Engineer: This site is crowded with glutamates, with glycines and small hydrophobic residues between them. How does a nanobody cover that much negative charge without leaving it unpaired?

The target, a DUF4258 domain-containing protein from Actinomycetota: MVLTDHVFDKVRSIDMTLAEFEELLGGGAVIEEAAVDDGVKELVLIIEWTRPLHVVVVVDDIREEERIVTVYEPDKERWSADYKVRKP

The starting nanobody: QVQLQESGGGLVQPGGSLRLSCAASGTIFSLNEMGWYRQAPGKERELVASITPLGTTKYAESVEGRFTISRDNVKNTLYLQMNSLKPEDTAMYYCRDERRGSWGQGTQVTVSS

This is the structural model for those sequences.
């Protein structure tokens, strides 16, 4: 797992340890994916935290690792009730 | 594409043991939570056991103390050791990649005297 300082600070800001983040991400649901130059870009839903989280990752098959691009709480105005589908 | 292949099912007498295996490909196995599920005829598919990337396990109450889930991240293989088998453990057993929502084809376990 590869994190920027910004993402690390974001995870800390929601009282989540890196170990908890790694565990929840591993059990999260991939709800969107797209091919990119250096792997597969995934949007992963984590529902098993105090609030729902979306995590954008790039999974790099060559390096066998994932890079965390961003972490955010999905906006109910922009997402379905289960946070899996974008609203029009 | 994630591929999951279960093996190790069969017919066993009550009190016997079986070890199920699930070989994973098309995914970075070590990053994913994995689970074993089972489905008996006329019943819904239920979680039997799960294991996280760091090795934290959960078990259904009905199997705790008798079944042990484990993983080998070098071989990309998930295991279920089933001891003290009972007729009510008879079911099709499925491996699941929890992050991708992918299922194997299943392996039949039949416990009969």
């Amino acid at each position: 797992m590869v994190l920027t300082d910004h993402v690390f600070d974001k995870v800390r800001s929601i009282d989540m340890t890196l170990a908890e983040f790694e565990e929840l991400l591993g059990g999260g649901a991939v709800i969107e994916e797209a091919a990119v130059d250096d792997g597969v870009k995934e949007l992963v839903l984590i529902i098993e935290w105090t609030r729902p989280l979306h995590v954008v990752v790039v999974v790099d098959d060559i390096r066998e690792e994932e890079r965390i691009v961003t972490v955010y709480e999905p906006d109910k105005e922009r997402w379905s009730a289960d946070y899996k589908v974008r609203k029009p | 594409q994630v591929q999951l292949q279960e093996s190790g099912g069969g017919l066993v007498q009550p009190g016997g043991s079986l070890r199920l295996s699930c070989a994973a490909s098309g995914t970075i196995f070590s990053l994913n939570e994995m689970g074993w599920y089972r489905q008996a005829p006329g019943k819904e598919r239920e979680l039997v056991a799960s294991i996280t990337p760091l090795g934290t396990t959960k078990y259904a109450e009905s199997v705790e103390g008798r079944f042990t889930i484990s993983r080998d991240n070098v071989k990309n293989t998930l295991y279920l050791q089933m001891n003290s088998l009972k007729p009510e453990d008879t079911a099709m057993y499925y491996c699941r990649d929890e992050r991708r929502g992918s299922w194997g084809q299943g392996t039949q376990v039949t416990v009969s005297s």

Analyst: Every effect on binding here, like every structure, is computed rather than measured. Numbering is sequential along each chain, not an antibody scheme. Initially, binder CDR1 meets target G26, G27, V59, E64 and E66, CDR2 sits on the helix bearing A19 and E23, and CDR3 reaches L25, G26, V30, E42 and E66. Each step mutates the parent sequence, the best design so far.

Engineer: Quick check on I28L/N32K/E33N/R100E: gain, loss, or wash?

Analyst: A large predicted loss, with no reliable pose. The parent's I28 rests on target V59 and E64, and R100 pairs with target E42. Reversing that charge plausibly causes repulsion, but no mutation is isolated.

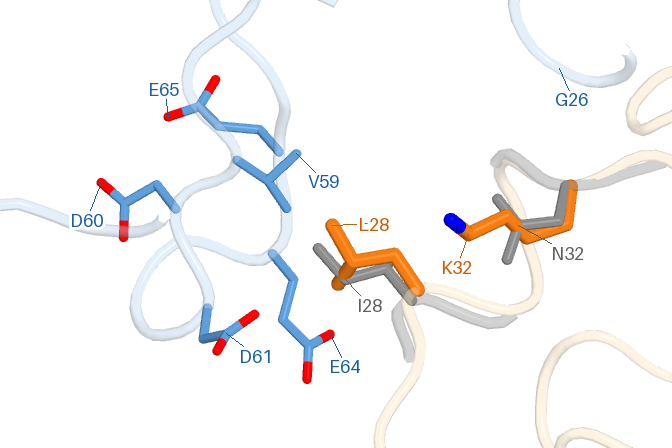
I28L and N32K on the parent's pose near target G26, V59 and E64, with old side chains gray, new ones orange and target residues blue. Here and below, any dashes link polar atoms that lie close in one sampled model; the discussion ignores those that don't recur across predictions.

Engineer: Does the binder bind better with L54I?

Analyst: No, it is predicted to be worse, and its placement becomes uncertain. L54 in CDR2 lies against target A19 and E23. Isoleucine branches nearer the backbone and may fit that helix less well.

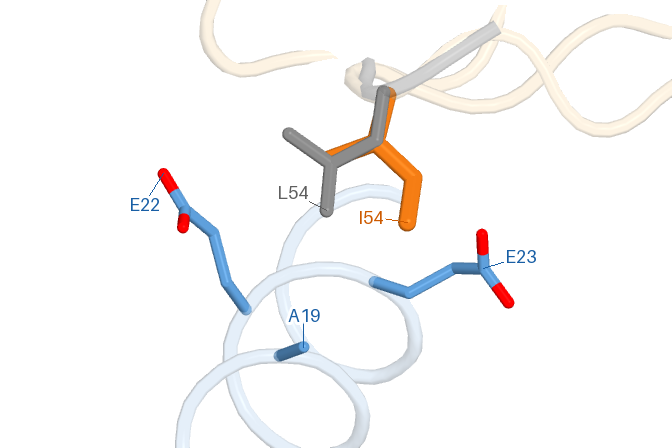
L54I beside target A19, E22 and E23.

Engineer: Is E33I/T52S tighter or looser than the parent?

Analyst: Looser, by prediction, without a dependable pose. Binder E33 hydrogen-bonds backbone to backbone with target G26, and T52 bonds to target E23. Either mutation could be responsible.

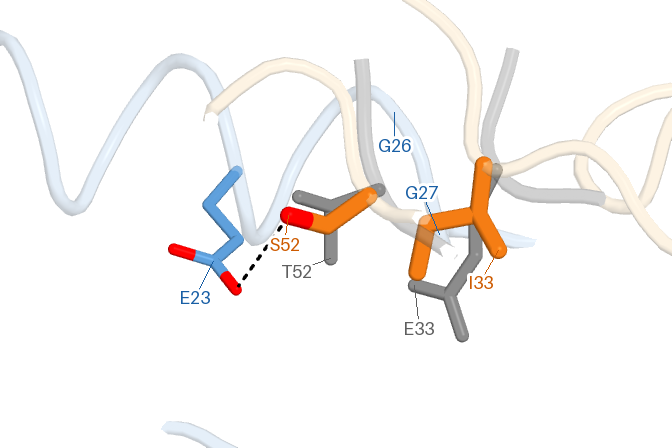
E33I and T52S near target E23, G26 and G27.

Engineer: Should F29V/L31Y count as a gain of binding?

Analyst: Yes, a predicted gain, and it becomes the parent sequence. In CDR1, L31 touches only target E66, whereas Y31 lies against M1, E65 and E66 and hydrogen-bonds to the E64 backbone. Binder T27 and I28 also gain bonds to target D61. Position 29 makes no lasting contact, so tyrosine is the likelier contributor, though not isolated.

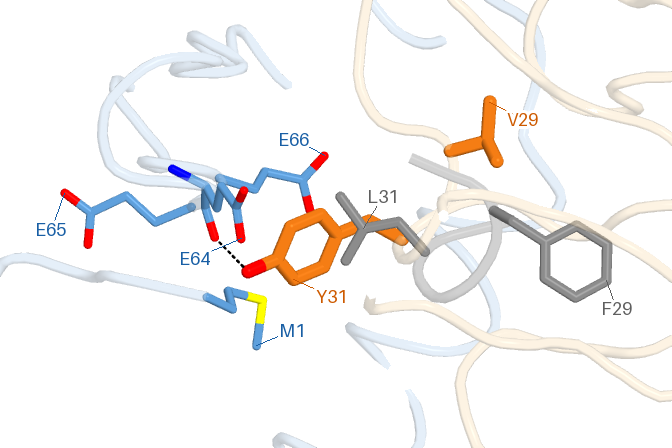
L31Y and F29V with target M1, E64, E65 and E66.

Engineer: N32V: gain, loss, or wash?

Analyst: A computed gain, carried forward. Both side chains only graze target G26, so the effect looks indirect. Binder Y31 now hydrogen-bonds to target E65 and the M1 backbone, while the D61 bonds disappear. Valine may settle the loop differently.

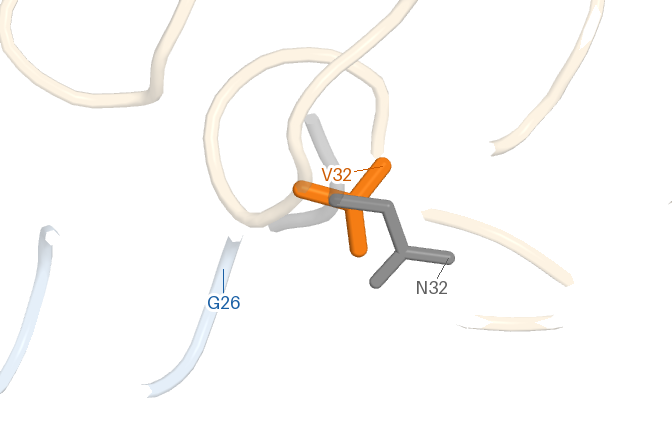
N32V beside target G26.

Engineer: Does Y31L/V32Y improve binding?

Analyst: No, it is predicted to be far worse, with no trustworthy pose. Leucine cannot make Y31's side-chain hydrogen bonds, and a ring at 32 may crowd the loop.

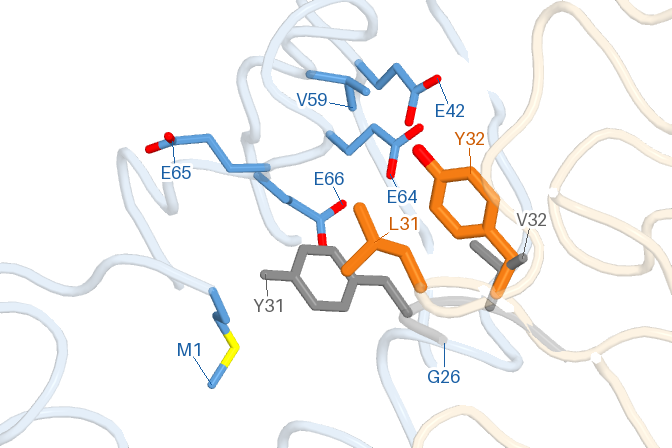
Y31L and V32Y near target M1, G26, E65 and E66.

Engineer: Does Y31L/E33P bind more tightly or more loosely?

Analyst: Much more loosely in the model, which cannot place it reliably. Besides the lost tyrosine, proline lacks an amide hydrogen, which could disrupt the backbone pairing with target G26.

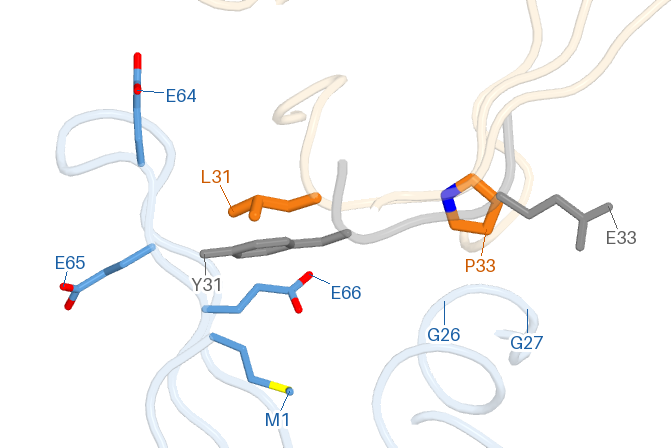
Y31L and E33P near target M1, G26 and E66.

Engineer: Is I28S/R99Y a gain-of-binding variant?

Analyst: No, a large loss is predicted, and no clear pose emerges. R99 in CDR3 lies on target G26, V30 and V44 and forms salt bridges with E42 and E66. Tyrosine gives up that charge, while serine shrinks the side chain covering target E64 and E65.

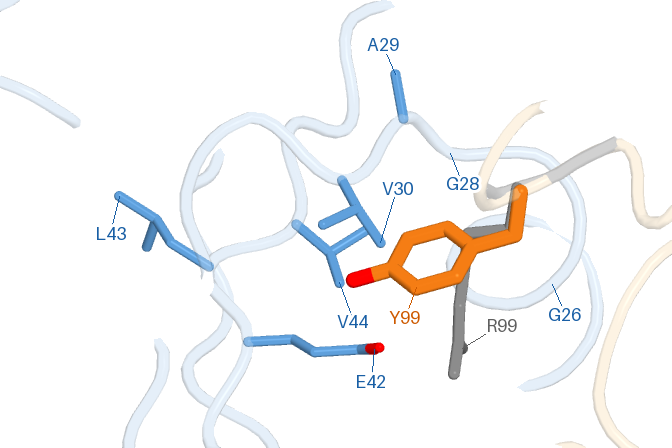
R99Y on the parent's pose near target V30, E42 and V44.

Engineer: Gain, loss, or wash for R100Y?

Analyst: A large predicted loss. R100 rests on target V30 and pairs with E42 and E66. Y100 instead meets V59, E64, E65 and E66 in a different pose. Those new contacts apparently cannot replace the charged anchor.

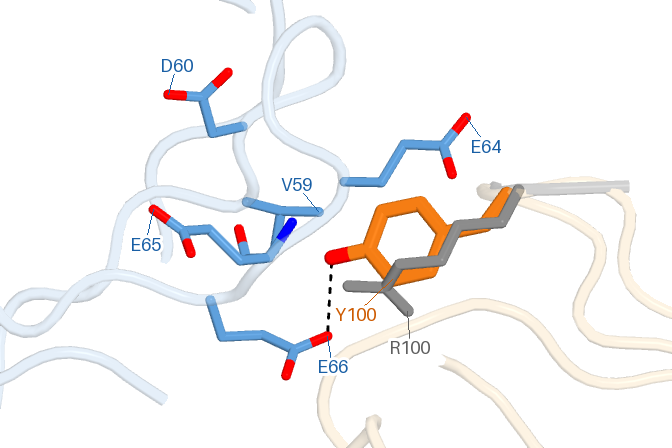
R100Y near target V59, E64, E65 and E66, with the old binder laid onto the new pose.

Engineer: Is binding better with V32P?

Analyst: No, far worse in the prediction. Position 32 still just brushes target G26, but binder I28 leaves target E64 and E65, and Y31 loses its bond to M1. Proline probably distorts CDR1, despite fresh contacts with target D61 and E64.

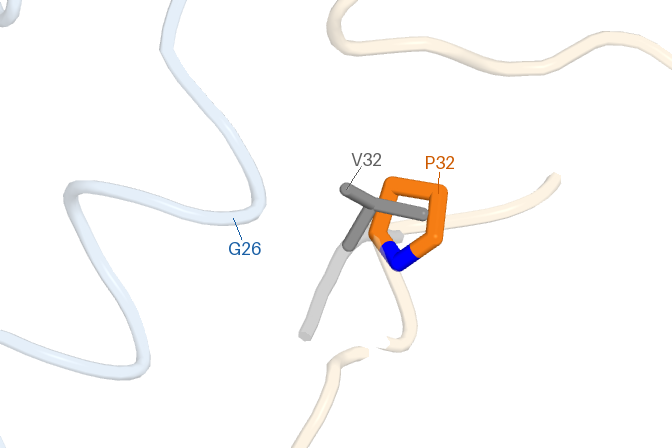
V32P beside target G26.

Engineer: Tighter or looser with T52S alone?

Analyst: Neither; predicted binding is about the same, so the parent stays. Serine loses some packing but keeps the hydrogen bond to target E23, suggesting that the hydroxyl matters more than the methyl. That casts suspicion on E33I in the earlier pair, although the parent has since changed.

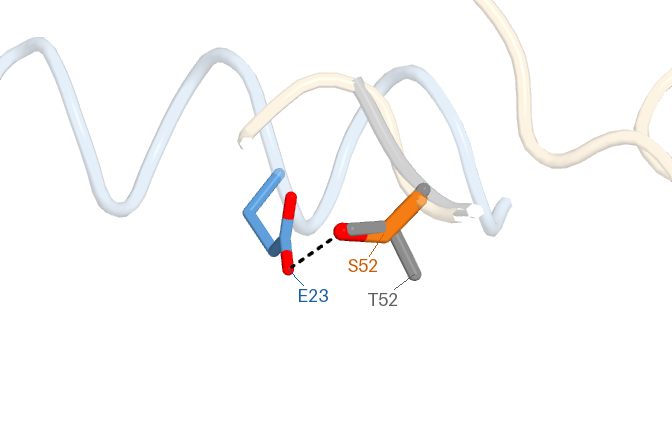
T52S beside target E23.

Engineer: Does R99I qualify as a gain?

Analyst: No, predicted binding falls sharply and the pose is unresolved. Isoleucine could suit target V30 and V44, but cannot pair with E42 and E66. Hydrophobicity alone seems insufficient.

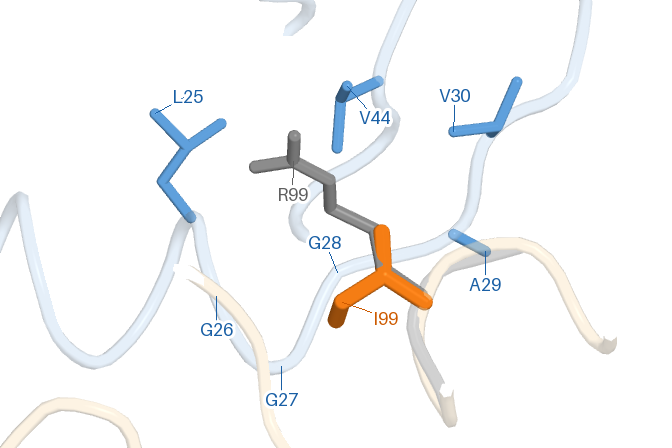
R99I on the parent's pose near target G26, V30 and V44.

Engineer: Quick check on Y31N: gain, loss, or wash?

Analyst: A predicted loss. Asparagine hardly reaches target M1, G26 or E66, so the tyrosine's packing and hydrogen bonds go. Polarity apparently needs reach to be useful here.

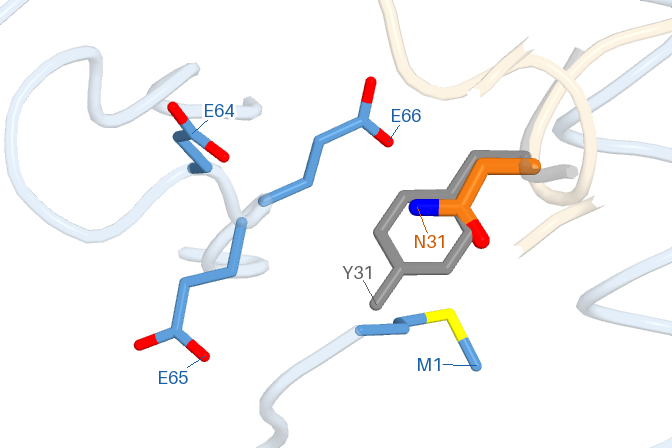
Y31N with target M1, E64, E65 and E66.

Engineer: Does Y31F/E33Q/R99K/R100K bind better?

Analyst: No, it is computed to be far worse. Both lysines keep salt bridges, though K100 trades target E66 for the target's own E33. Binder Q33 keeps its backbone bond, and F31 still packs but loses the hydroxyl's hydrogen bonds. Conservative mutations can evidently add up badly, but the blame cannot be divided.

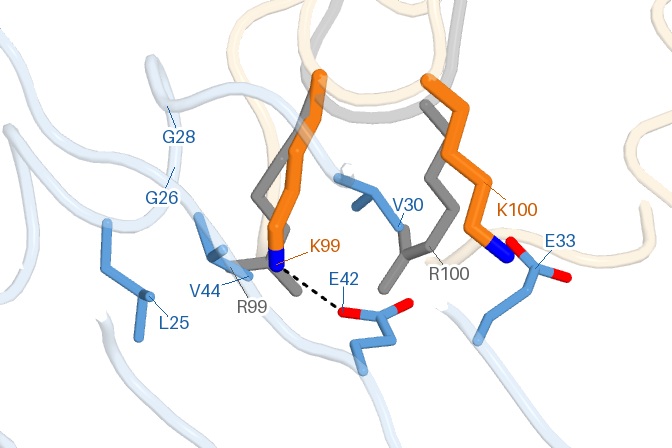
R99K and R100K near target V30, E33, E42 and V44.

Engineer: Does V32I tighten or loosen binding?

Analyst: It loosens it, in the model. Both residues merely skim target G26, so the contacts do not explain this.

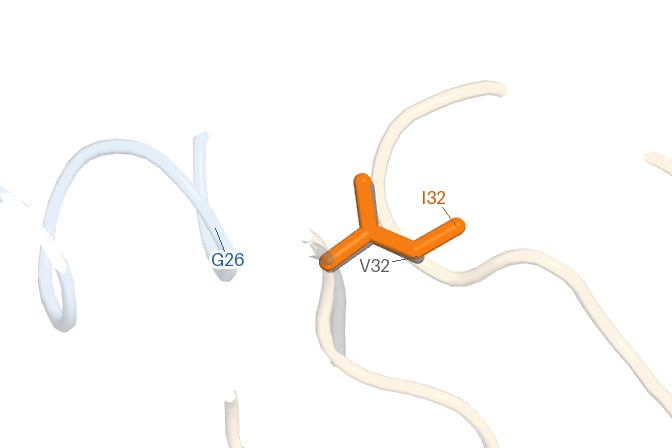
V32I beside target G26.

Engineer: Should Y31L/V32L/E33L/T52S be considered a gain?

Analyst: No, a predicted loss. Binder L33 keeps the backbone bond to target G26 and adds packing on G27, but L31 retains only E66, and R100 loses its salt bridge to that residue. The missing tyrosine and larger residue 32 are plausible causes.

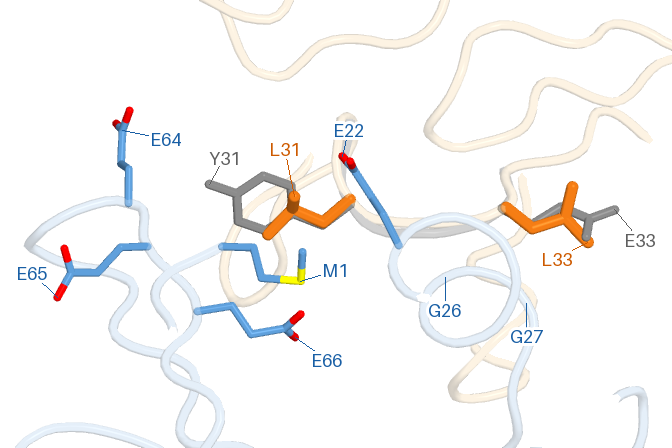
Y31L and E33L near target M1, G26, G27 and E66.

Engineer: S30K/T56N: gain, loss, or wash?

Analyst: A predicted gain, and the new parent sequence. In CDR2, T56 by now scarcely touches target E23, whereas N56 hydrogen-bonds to it. K30 in CDR1 only brushes target E22 and E64, though its charge may suit them. Binder I28 also regains target V59. Either mutation may contribute.

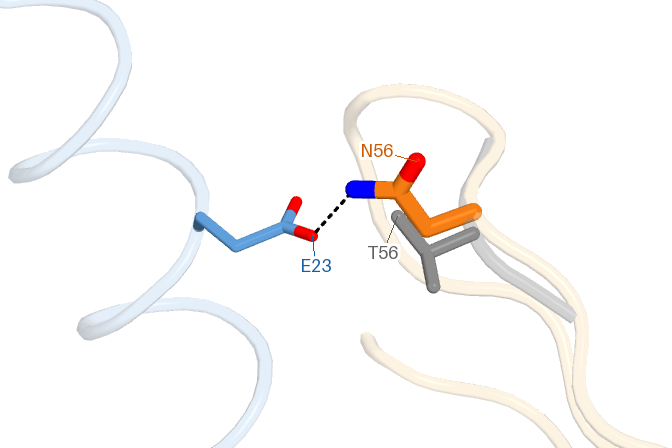
T56N beside target E23.

Engineer: Does the binder do better with V32T/E33L/T52S/T57I?

Analyst: Yes, predicted binding improves, and all are kept. Binder L33 covers target G27, retains the G26 backbone bond and removes a negative charge near an acidic surface. S52 still bonds to target E23, T32 stays peripheral, and I57 has no persistent contact. Y31 loses packing on target E65. L33 is an appealing explanation, but is not isolated.

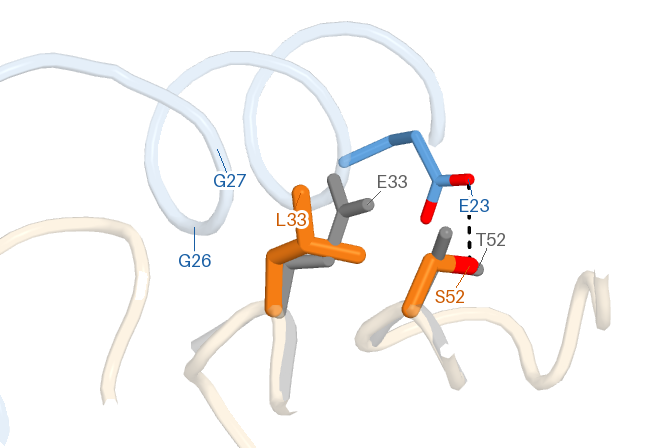
E33L and T52S with target E23, G26 and G27.

Engineer: Is L54M/R100L tighter or looser?

Analyst: Far looser, by prediction, with no convincing pose. Leucine at 100 cannot form salt bridges with target E42 and E66, and flexible methionine may fit A19 and E23 less snugly than L54.

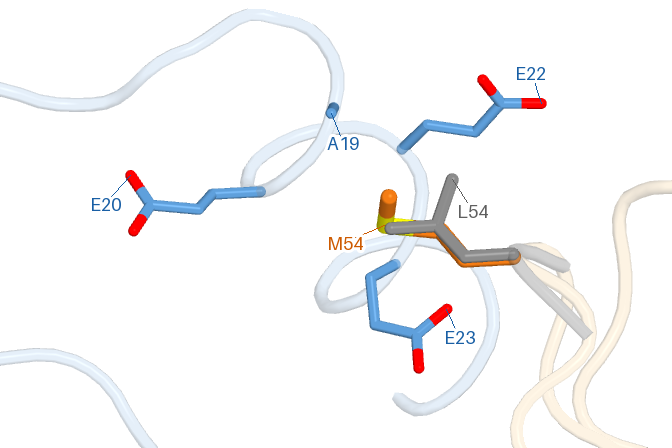
L54M on the parent's pose near target A19, E22 and E23.

Engineer: Which design comes out best overall?

Analyst: The one carrying F29V/S30K/L31Y/N32T/E33L/T52S/T56N/T57I relative to the start. It is predicted to bind far better, with a confidently modelled interface.

Its sequence: QVQLQESGGGLVQPGGSLRLSCAASGTIVKYTLMGWYRQAPGKERELVASISPLGNIKYAESVEGRFTISRDNVKNTLYLQMNSLKPEDTAMYYCRDERRGSWGQGTQVTVSS

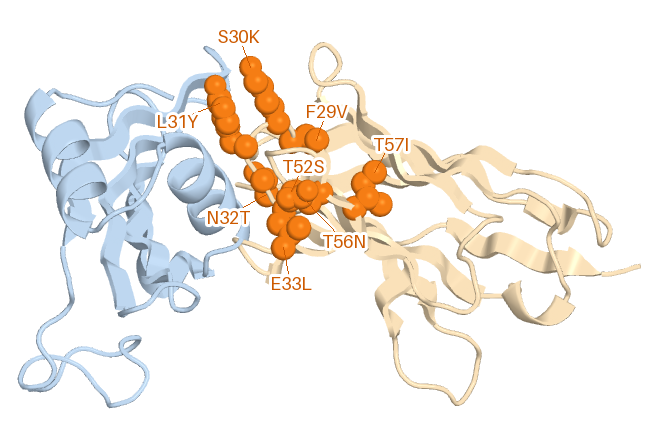
The final complex, with the target pale blue, the binder pale orange and side chains that differ from the start as orange spheres.

Engineer: What does this target want from a binder?

Analyst: The predictions favor arginines at binder 99 and 100, lying across target V30 and pairing with E42 and E66. In CDR1, they favor isoleucine at 28 against target V59, E64 and E65, and tyrosine at 31, with the reach to cover M1 and E66 and a hydroxyl for the M1 backbone. Position 32 seems best as a compact valine or threonine. Position 33 pairs its backbone with target G26, and leucine there also covers G27. In CDR2, they favor leucine at 54 on the target helix, with a hydroxyl at 52 and asparagine at 56 bonding to E23.

They disfavor losing either arginine, shortening 31, enlarging 32, and putting isoleucine at 54 or proline at 32 or 33, though some of that evidence comes only from combined mutations.